Reading an antibody interface, mutant by mutant

The target is an electron transfer flavoprotein domain-containing protein from Gammaproteobacteria: MQKQILIVALDKRSEALRMAAGLTLLDDPVKVALCGEAGADAEEHLEALDFADVPVQQLEPDSDEGMRALAREITTADAVYIV

The starting binder is an antibody Fv: VH: EVQLVESGGGLVQPGGSLRLSCAASGFTFSDHRMNWVRQAPGKGLEWVGEIKPEIKNYTTHYAESVKGRFTISRDDSKNSLYLQMNSLKTEDTAVYYCARSVFFLRLGGNNHYGLDPWGQGTTVTVSS VL: DIVMTQTPLSLSVTPGQPASISCKSSQSLYLEYKGTLLNWVLQKPGQSPQRLIYEASNRDSGVPDRFSGSGSGTDFTLKISRVEAEDVGVYYCMQGRRLVTFGQGTKLEIK

The site centres on target Phe51, which lies in a helix among the acidic residues Glu44, Glu47 and Asp50. Asp53 and Pro55 follow in a loop, and a second helix, from Arg18 to Leu25, lies nearby. Antibody residues are marked heavy-chain or light-chain and numbered sequentially along each chain. All structures and outcomes here are computed predictions, plausible but untested by experiment.

Heavy-chain p.Asn111Glu replaces a CDR-H3 residue that only grazes target Phe51. Does predicted binding drop? Yes, it drops, and the start remains the running best. The mutant has no reliable pose to inspect, but an added negative charge may be unwelcome near this acidic surface.

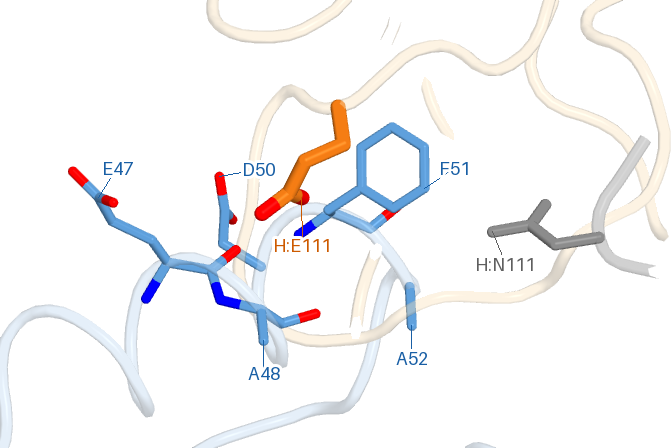
Heavy-chain p.Asn111Glu is overlaid on the earlier pose, with the old side chain gray, the new one orange, and target residues including Glu47, Asp50 and Phe51 blue. These views use one predicted model apiece and draw its polar contacts as dashes; some don't hold up in repeat predictions, and the text doesn't count them.

Heavy-chain p.Arg33Ile comes with light-chain p.Tyr33Arg/p.Leu37Ile. The CDR-H1 arginine forms a salt bridge with target Asp53 and hydrogen-bonds to the Phe51 backbone. In CDR-L1, the tyrosine rests on target Ala21 and Gly22, and the leucine on Phe51. Would these changes be worth keeping? No, predicted binding declines. The new contacts are uncertain, and no single change can be blamed.

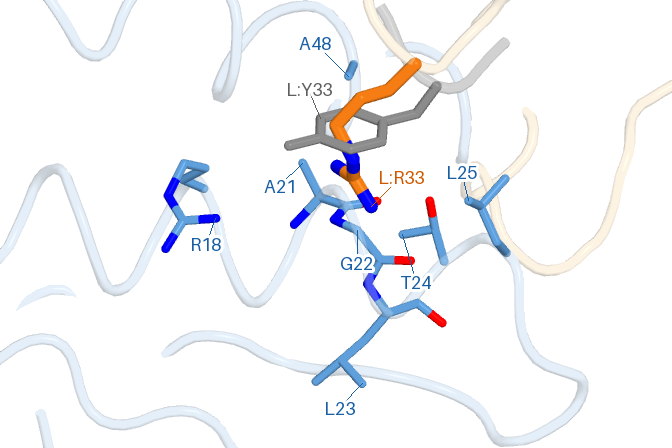
Light-chain p.Tyr33Arg is overlaid on the earlier pose near target Arg18, Ala21 and Gly22.

Heavy-chain p.Arg33Lys/p.Tyr113Phe with light-chain p.Leu37Val alters the same arginine and leucine, plus a CDR-H3 tyrosine lying against target Phe51. Is modelled binding stronger or weaker? Weaker, so the start stands. No dependable pose emerges, but the result suggests that even conservative changes around Phe51 can together disturb the fit.

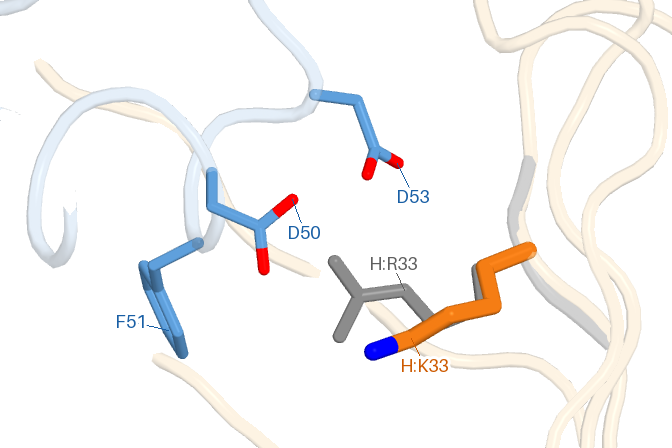
Heavy-chain p.Arg33Lys is overlaid on the earlier pose beside target Asp50, Phe51 and Asp53.

Light-chain p.Tyr33Phe removes the hydroxyl from the ring touching target Ala21 and Gly22. Is this mutant likely to gain or lose affinity? It is predicted to gain a great deal, and becomes the running best. The ring now also reaches target Arg18 and Leu25, perhaps settling more easily without a polar group to accommodate. Light-chain Glu32 trades packing against target Glu44 for a salt bridge with Arg18. Heavy-chain Lys52 gains a hydrogen bond to the target Asp50 backbone, while heavy-chain Arg106 leaves target Asp27.

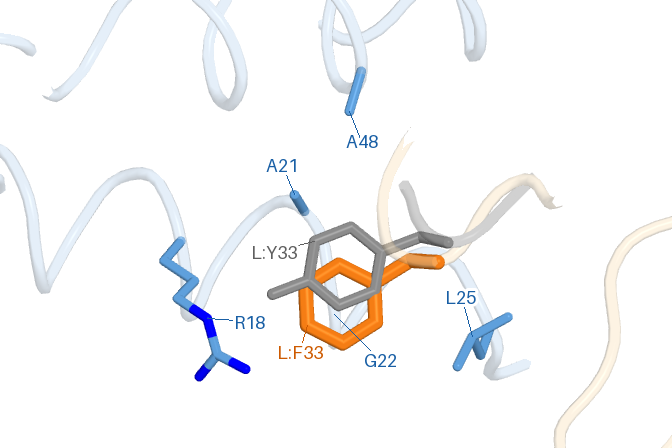
Light-chain p.Tyr33Phe is shown with target Arg18, Ala21, Gly22 and Leu25.

Light-chain p.Arg97Tyr replaces a CDR-L3 residue salt-bridged to target Glu47. Does it make the binder less effective? Yes, far less in the model, and it is set aside. Tyrosine hardly reaches Glu47, and heavy-chain Lys52 loses its new backbone bond. The missing charge pair is the likely cause.

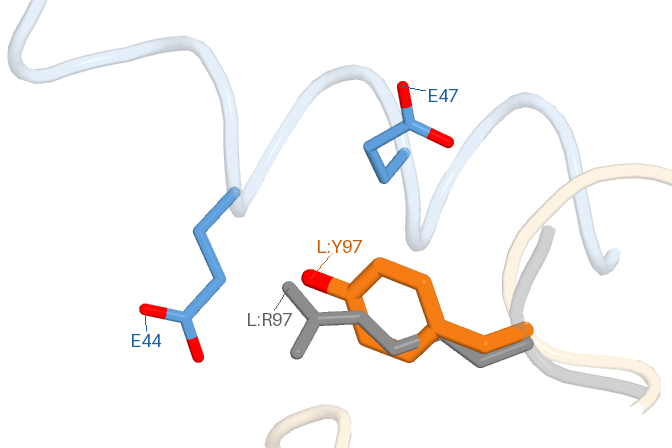
Light-chain p.Arg97Tyr appears beside target Glu44 and Glu47.

Heavy-chain p.Lys52Arg alters a CDR-H2 residue that pairs with target Asp50 and Asp53 and bonds to the Asp50 backbone. Does computed binding fall? No, it climbs, and the change joins the running best. Arginine makes the same contacts, so they alone do not explain the gain. Its broad guanidinium group may span the two carboxylates more comfortably.

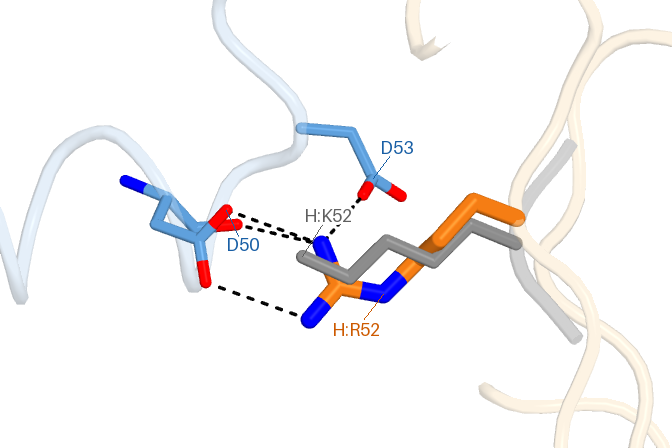
Heavy-chain p.Lys52Arg is shown with target Asp50 and Asp53.

Light-chain p.Phe33Trp enlarges the ring that currently touches target Arg18, Ala21 and Gly22. Is it worth adopting? No, expected binding declines. Yet tryptophan keeps those contacts, adds target Leu25 and hydrogen-bonds to the Arg18 backbone. Light-chain Leu31 does lose touch with target Ala48, so the bulkier ring may unsettle its own loop.

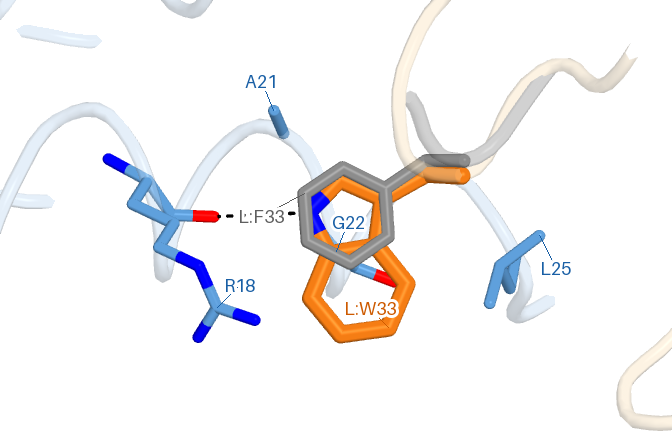
Light-chain p.Phe33Trp is drawn with target Arg18, Ala21, Gly22 and Leu25.

Heavy-chain p.Gly108Lys adds a positive charge at a CDR-H3 position with no lasting target contact. Stronger or weaker? Neither: predicted binding is about equal, and glycine stays. Lysine finds no steady partner either, which probably explains why its charge adds little.

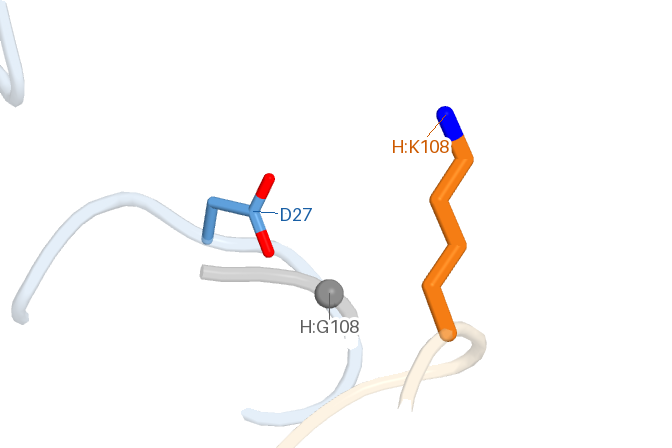
Heavy-chain p.Gly108Lys is shown with target Asp27.

Light-chain p.Leu31Asn replaces a CDR-L1 residue nestled against target Glu47, Ala48 and Phe51. Should we expect a gain or a loss of affinity? A large loss is predicted, so leucine stays. Asparagine gives up that packing and hydrogen-bonds to the target Glu44 backbone, apparently a poor exchange for a fitted nonpolar surface.

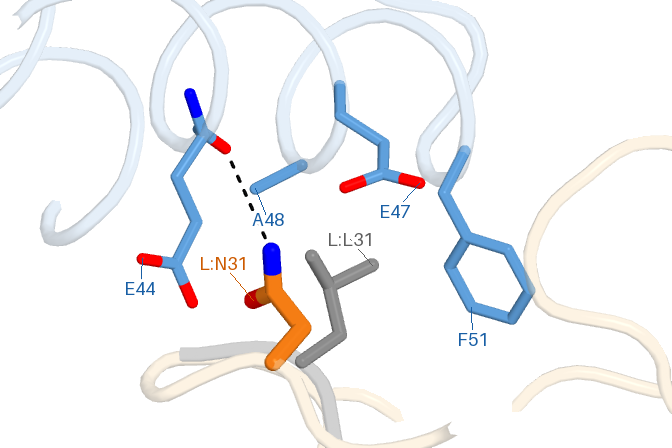
Light-chain p.Leu31Asn appears with target Glu44, Glu47, Ala48 and Phe51.

Heavy-chain p.Lys56Arg/p.Phe103Met comes with light-chain p.Gly96Ile. The CDR-H2 lysine pairs with target Asp50, touches Asp53 and bonds to the Val54 backbone. The CDR-H3 phenylalanine rests on target Ala52, and the CDR-L3 glycine just brushes target Phe51. Does this trio make the binder less effective? No, it is predicted to be more effective, and all three changes enter the running best. Arginine loses the Val54 bond but bridges both aspartates and touches target Pro55, while methionine and isoleucine both lie against Phe51. Better charge pairing and a snugger enclosure may each help, but their effects cannot be separated.

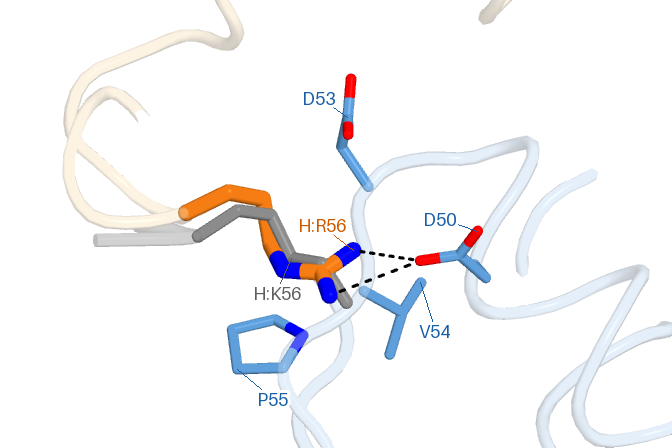
Heavy-chain p.Lys56Arg is shown with target Asp50, Asp53, Val54 and Pro55.

Heavy-chain p.Phe104Tyr adds a hydroxyl to a CDR-H3 ring that has no persistent target contact in the running best. Does predicted binding drop? No, it holds steady, and the change is not kept. Tyrosine hydrogen-bonds to the backbones of target Thr24, Leu26 and Asp28, while heavy-chain Arg33 loses its packing against target Asp53. The new bonds may merely repay the cost of displacing water.

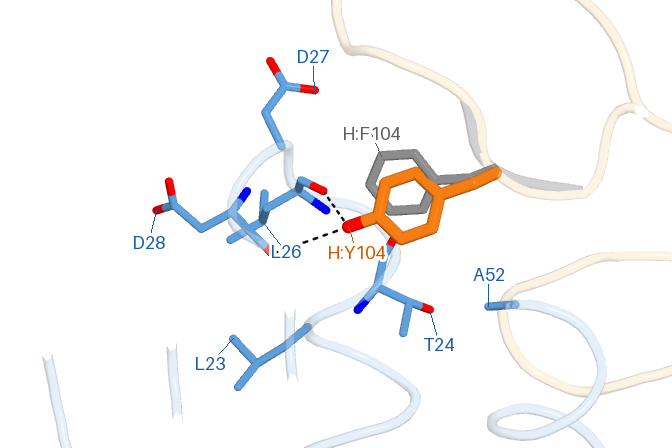
Heavy-chain p.Phe104Tyr is drawn with target Thr24, Leu26 and Asp28.

Heavy-chain p.Met103Trp accompanies light-chain p.Leu31Asn/p.Lys34Leu. All three old residues touch target Phe51; the leucine also meets target Glu47 and Ala48, and the CDR-L1 lysine hydrogen-bonds to target Thr24. Would this set be worth keeping? No, modelled binding declines sharply. Tryptophan and the new leucine still touch Phe51, but the Thr24 bond is gone, and asparagine again swaps packing for a bond to the target Glu44 backbone. That change was costly alone, so it probably contributes here.

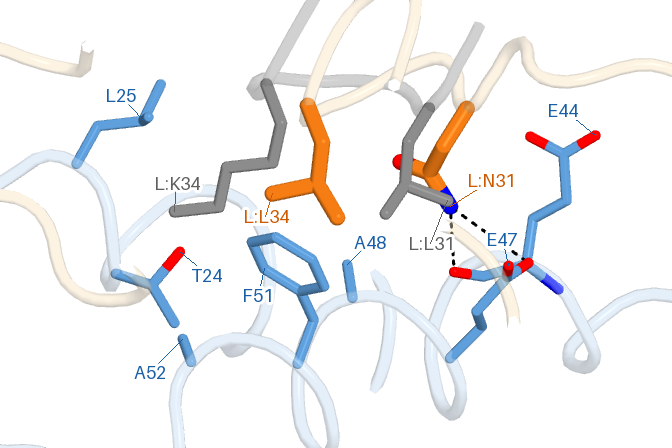
Light-chain p.Leu31Asn/p.Lys34Leu is shown with target Thr24, Glu44, Ala48 and Phe51.

Heavy-chain p.Ile55Tyr replaces a CDR-H2 residue leaning on target Pro55. Which word fits, stronger or weaker? Weaker, by prediction, so isoleucine stays. Tyrosine lies against target Asp53 instead, and heavy-chain Pro53 loses its own contact with that aspartate. A compact aliphatic side chain seems to suit the target's proline better.

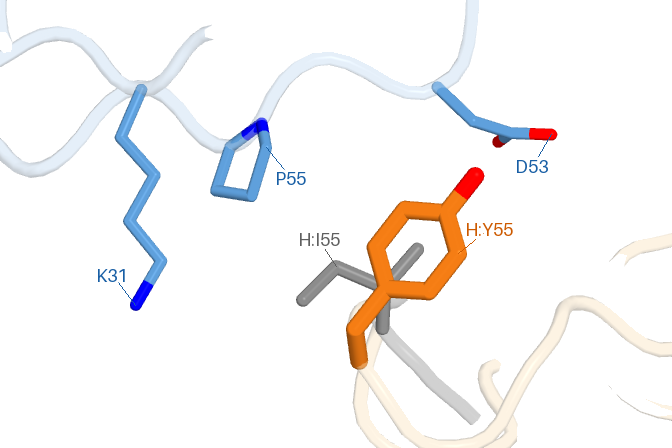
Heavy-chain p.Ile55Tyr appears with target Lys31, Asp53 and Pro55.

Light-chain p.Leu31Tyr puts an aromatic ring where leucine meets target Glu47, Ala48 and Phe51. Is affinity likely to rise or fall? It is predicted to fall steeply, and the running best stands. Tyrosine touches the same residues, so its partners do not explain the loss. Its bulk may shift the interface, since light-chain Glu32 now sits near the like-charged target Glu44 and heavy-chain Arg106 loses a bond to the target Asp27 backbone.

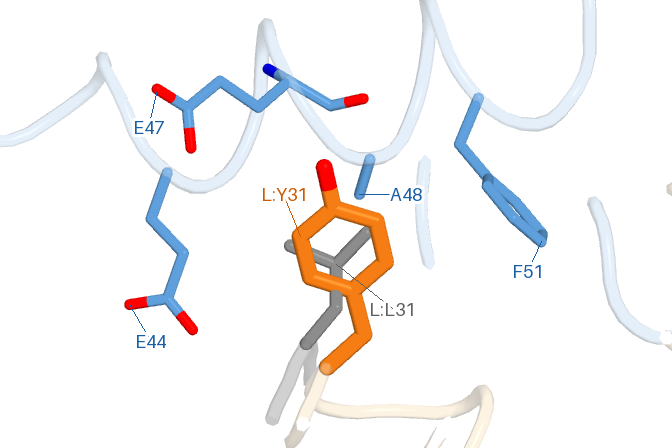
Light-chain p.Leu31Tyr is shown with target Glu44, Glu47, Ala48 and Phe51.

Light-chain p.Phe33Thr puts a small polar side chain in place of the ring spanning target Arg18, Ala21, Gly22 and Leu25. Does it leave the binder less effective? Yes, according to the model, so phenylalanine stays. Threonine reaches only Ala21, and light-chain Glu32 loses its salt bridge with target Arg18 and approaches Glu44. Threonine is probably too small to cover this patch.

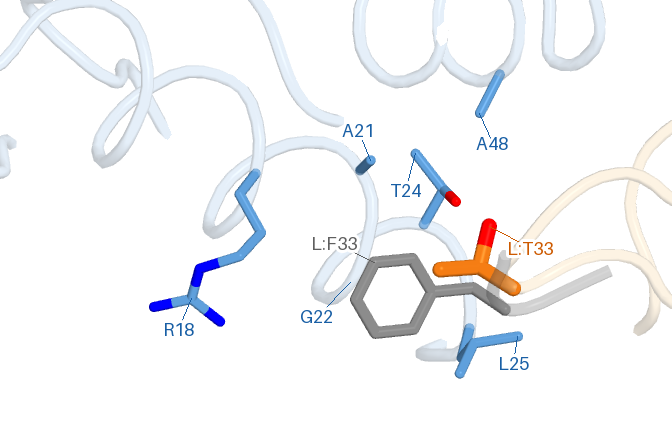
Light-chain p.Phe33Thr is drawn with target Arg18, Ala21, Gly22 and Leu25.

The overall best carries heavy-chain p.Lys52Arg/p.Lys56Arg/p.Phe103Met and light-chain p.Tyr33Phe/p.Gly96Ile. It is predicted to bind far better than the start, with a confidently modelled interface.

Its sequence is: VH: EVQLVESGGGLVQPGGSLRLSCAASGFTFSDHRMNWVRQAPGKGLEWVGEIRPEIRNYTTHYAESVKGRFTISRDDSKNSLYLQMNSLKTEDTAVYYCARSVMFLRLGGNNHYGLDPWGQGTTVTVSS VL: DIVMTQTPLSLSVTPGQPASISCKSSQSLYLEFKGTLLNWVLQKPGQSPQRLIYEASNRDSGVPDRFSGSGSGTDFTLKISRVEAEDVGVYYCMQIRRLVTFGQGTKLEIK

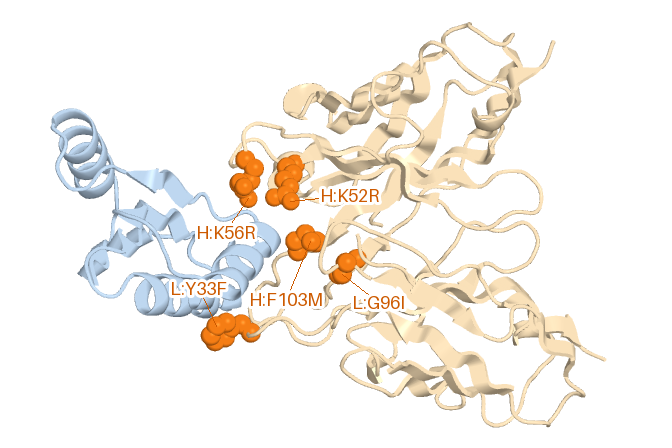
The whole final complex shows the target in pale blue, the binder in pale orange, and side chains that differ from the start as orange spheres.

What does this target want from a binder? The predictions favor a close, largely nonpolar enclosure for target Phe51, built from heavy-chain Met103 and Tyr113 and light-chain Leu31, Leu37, Ile96 and Lys34, which also bonds to target Thr24. Light-chain position 31 prefers leucine to both polar asparagine and bulky tyrosine. Against the target's second helix, light-chain position 33 does best with phenylalanine, an aromatic ring without a hydroxyl or extra bulk. Heavy-chain Ile55 suits target Pro55.

Around this core, the predictions favor positive charges with definite partners: heavy-chain arginines 33, 52 and 56 at target Asp50 and Asp53, and light-chain arginines 97 and 98 at target Glu47. They argue against breaking those pairs, placing an acid at heavy-chain position 111, or swapping the fitted residues at light-chain 31 and 33 and heavy-chain 55 for larger ones. An unpaired charge or an extra hydrogen bond does not by itself bring a predicted gain.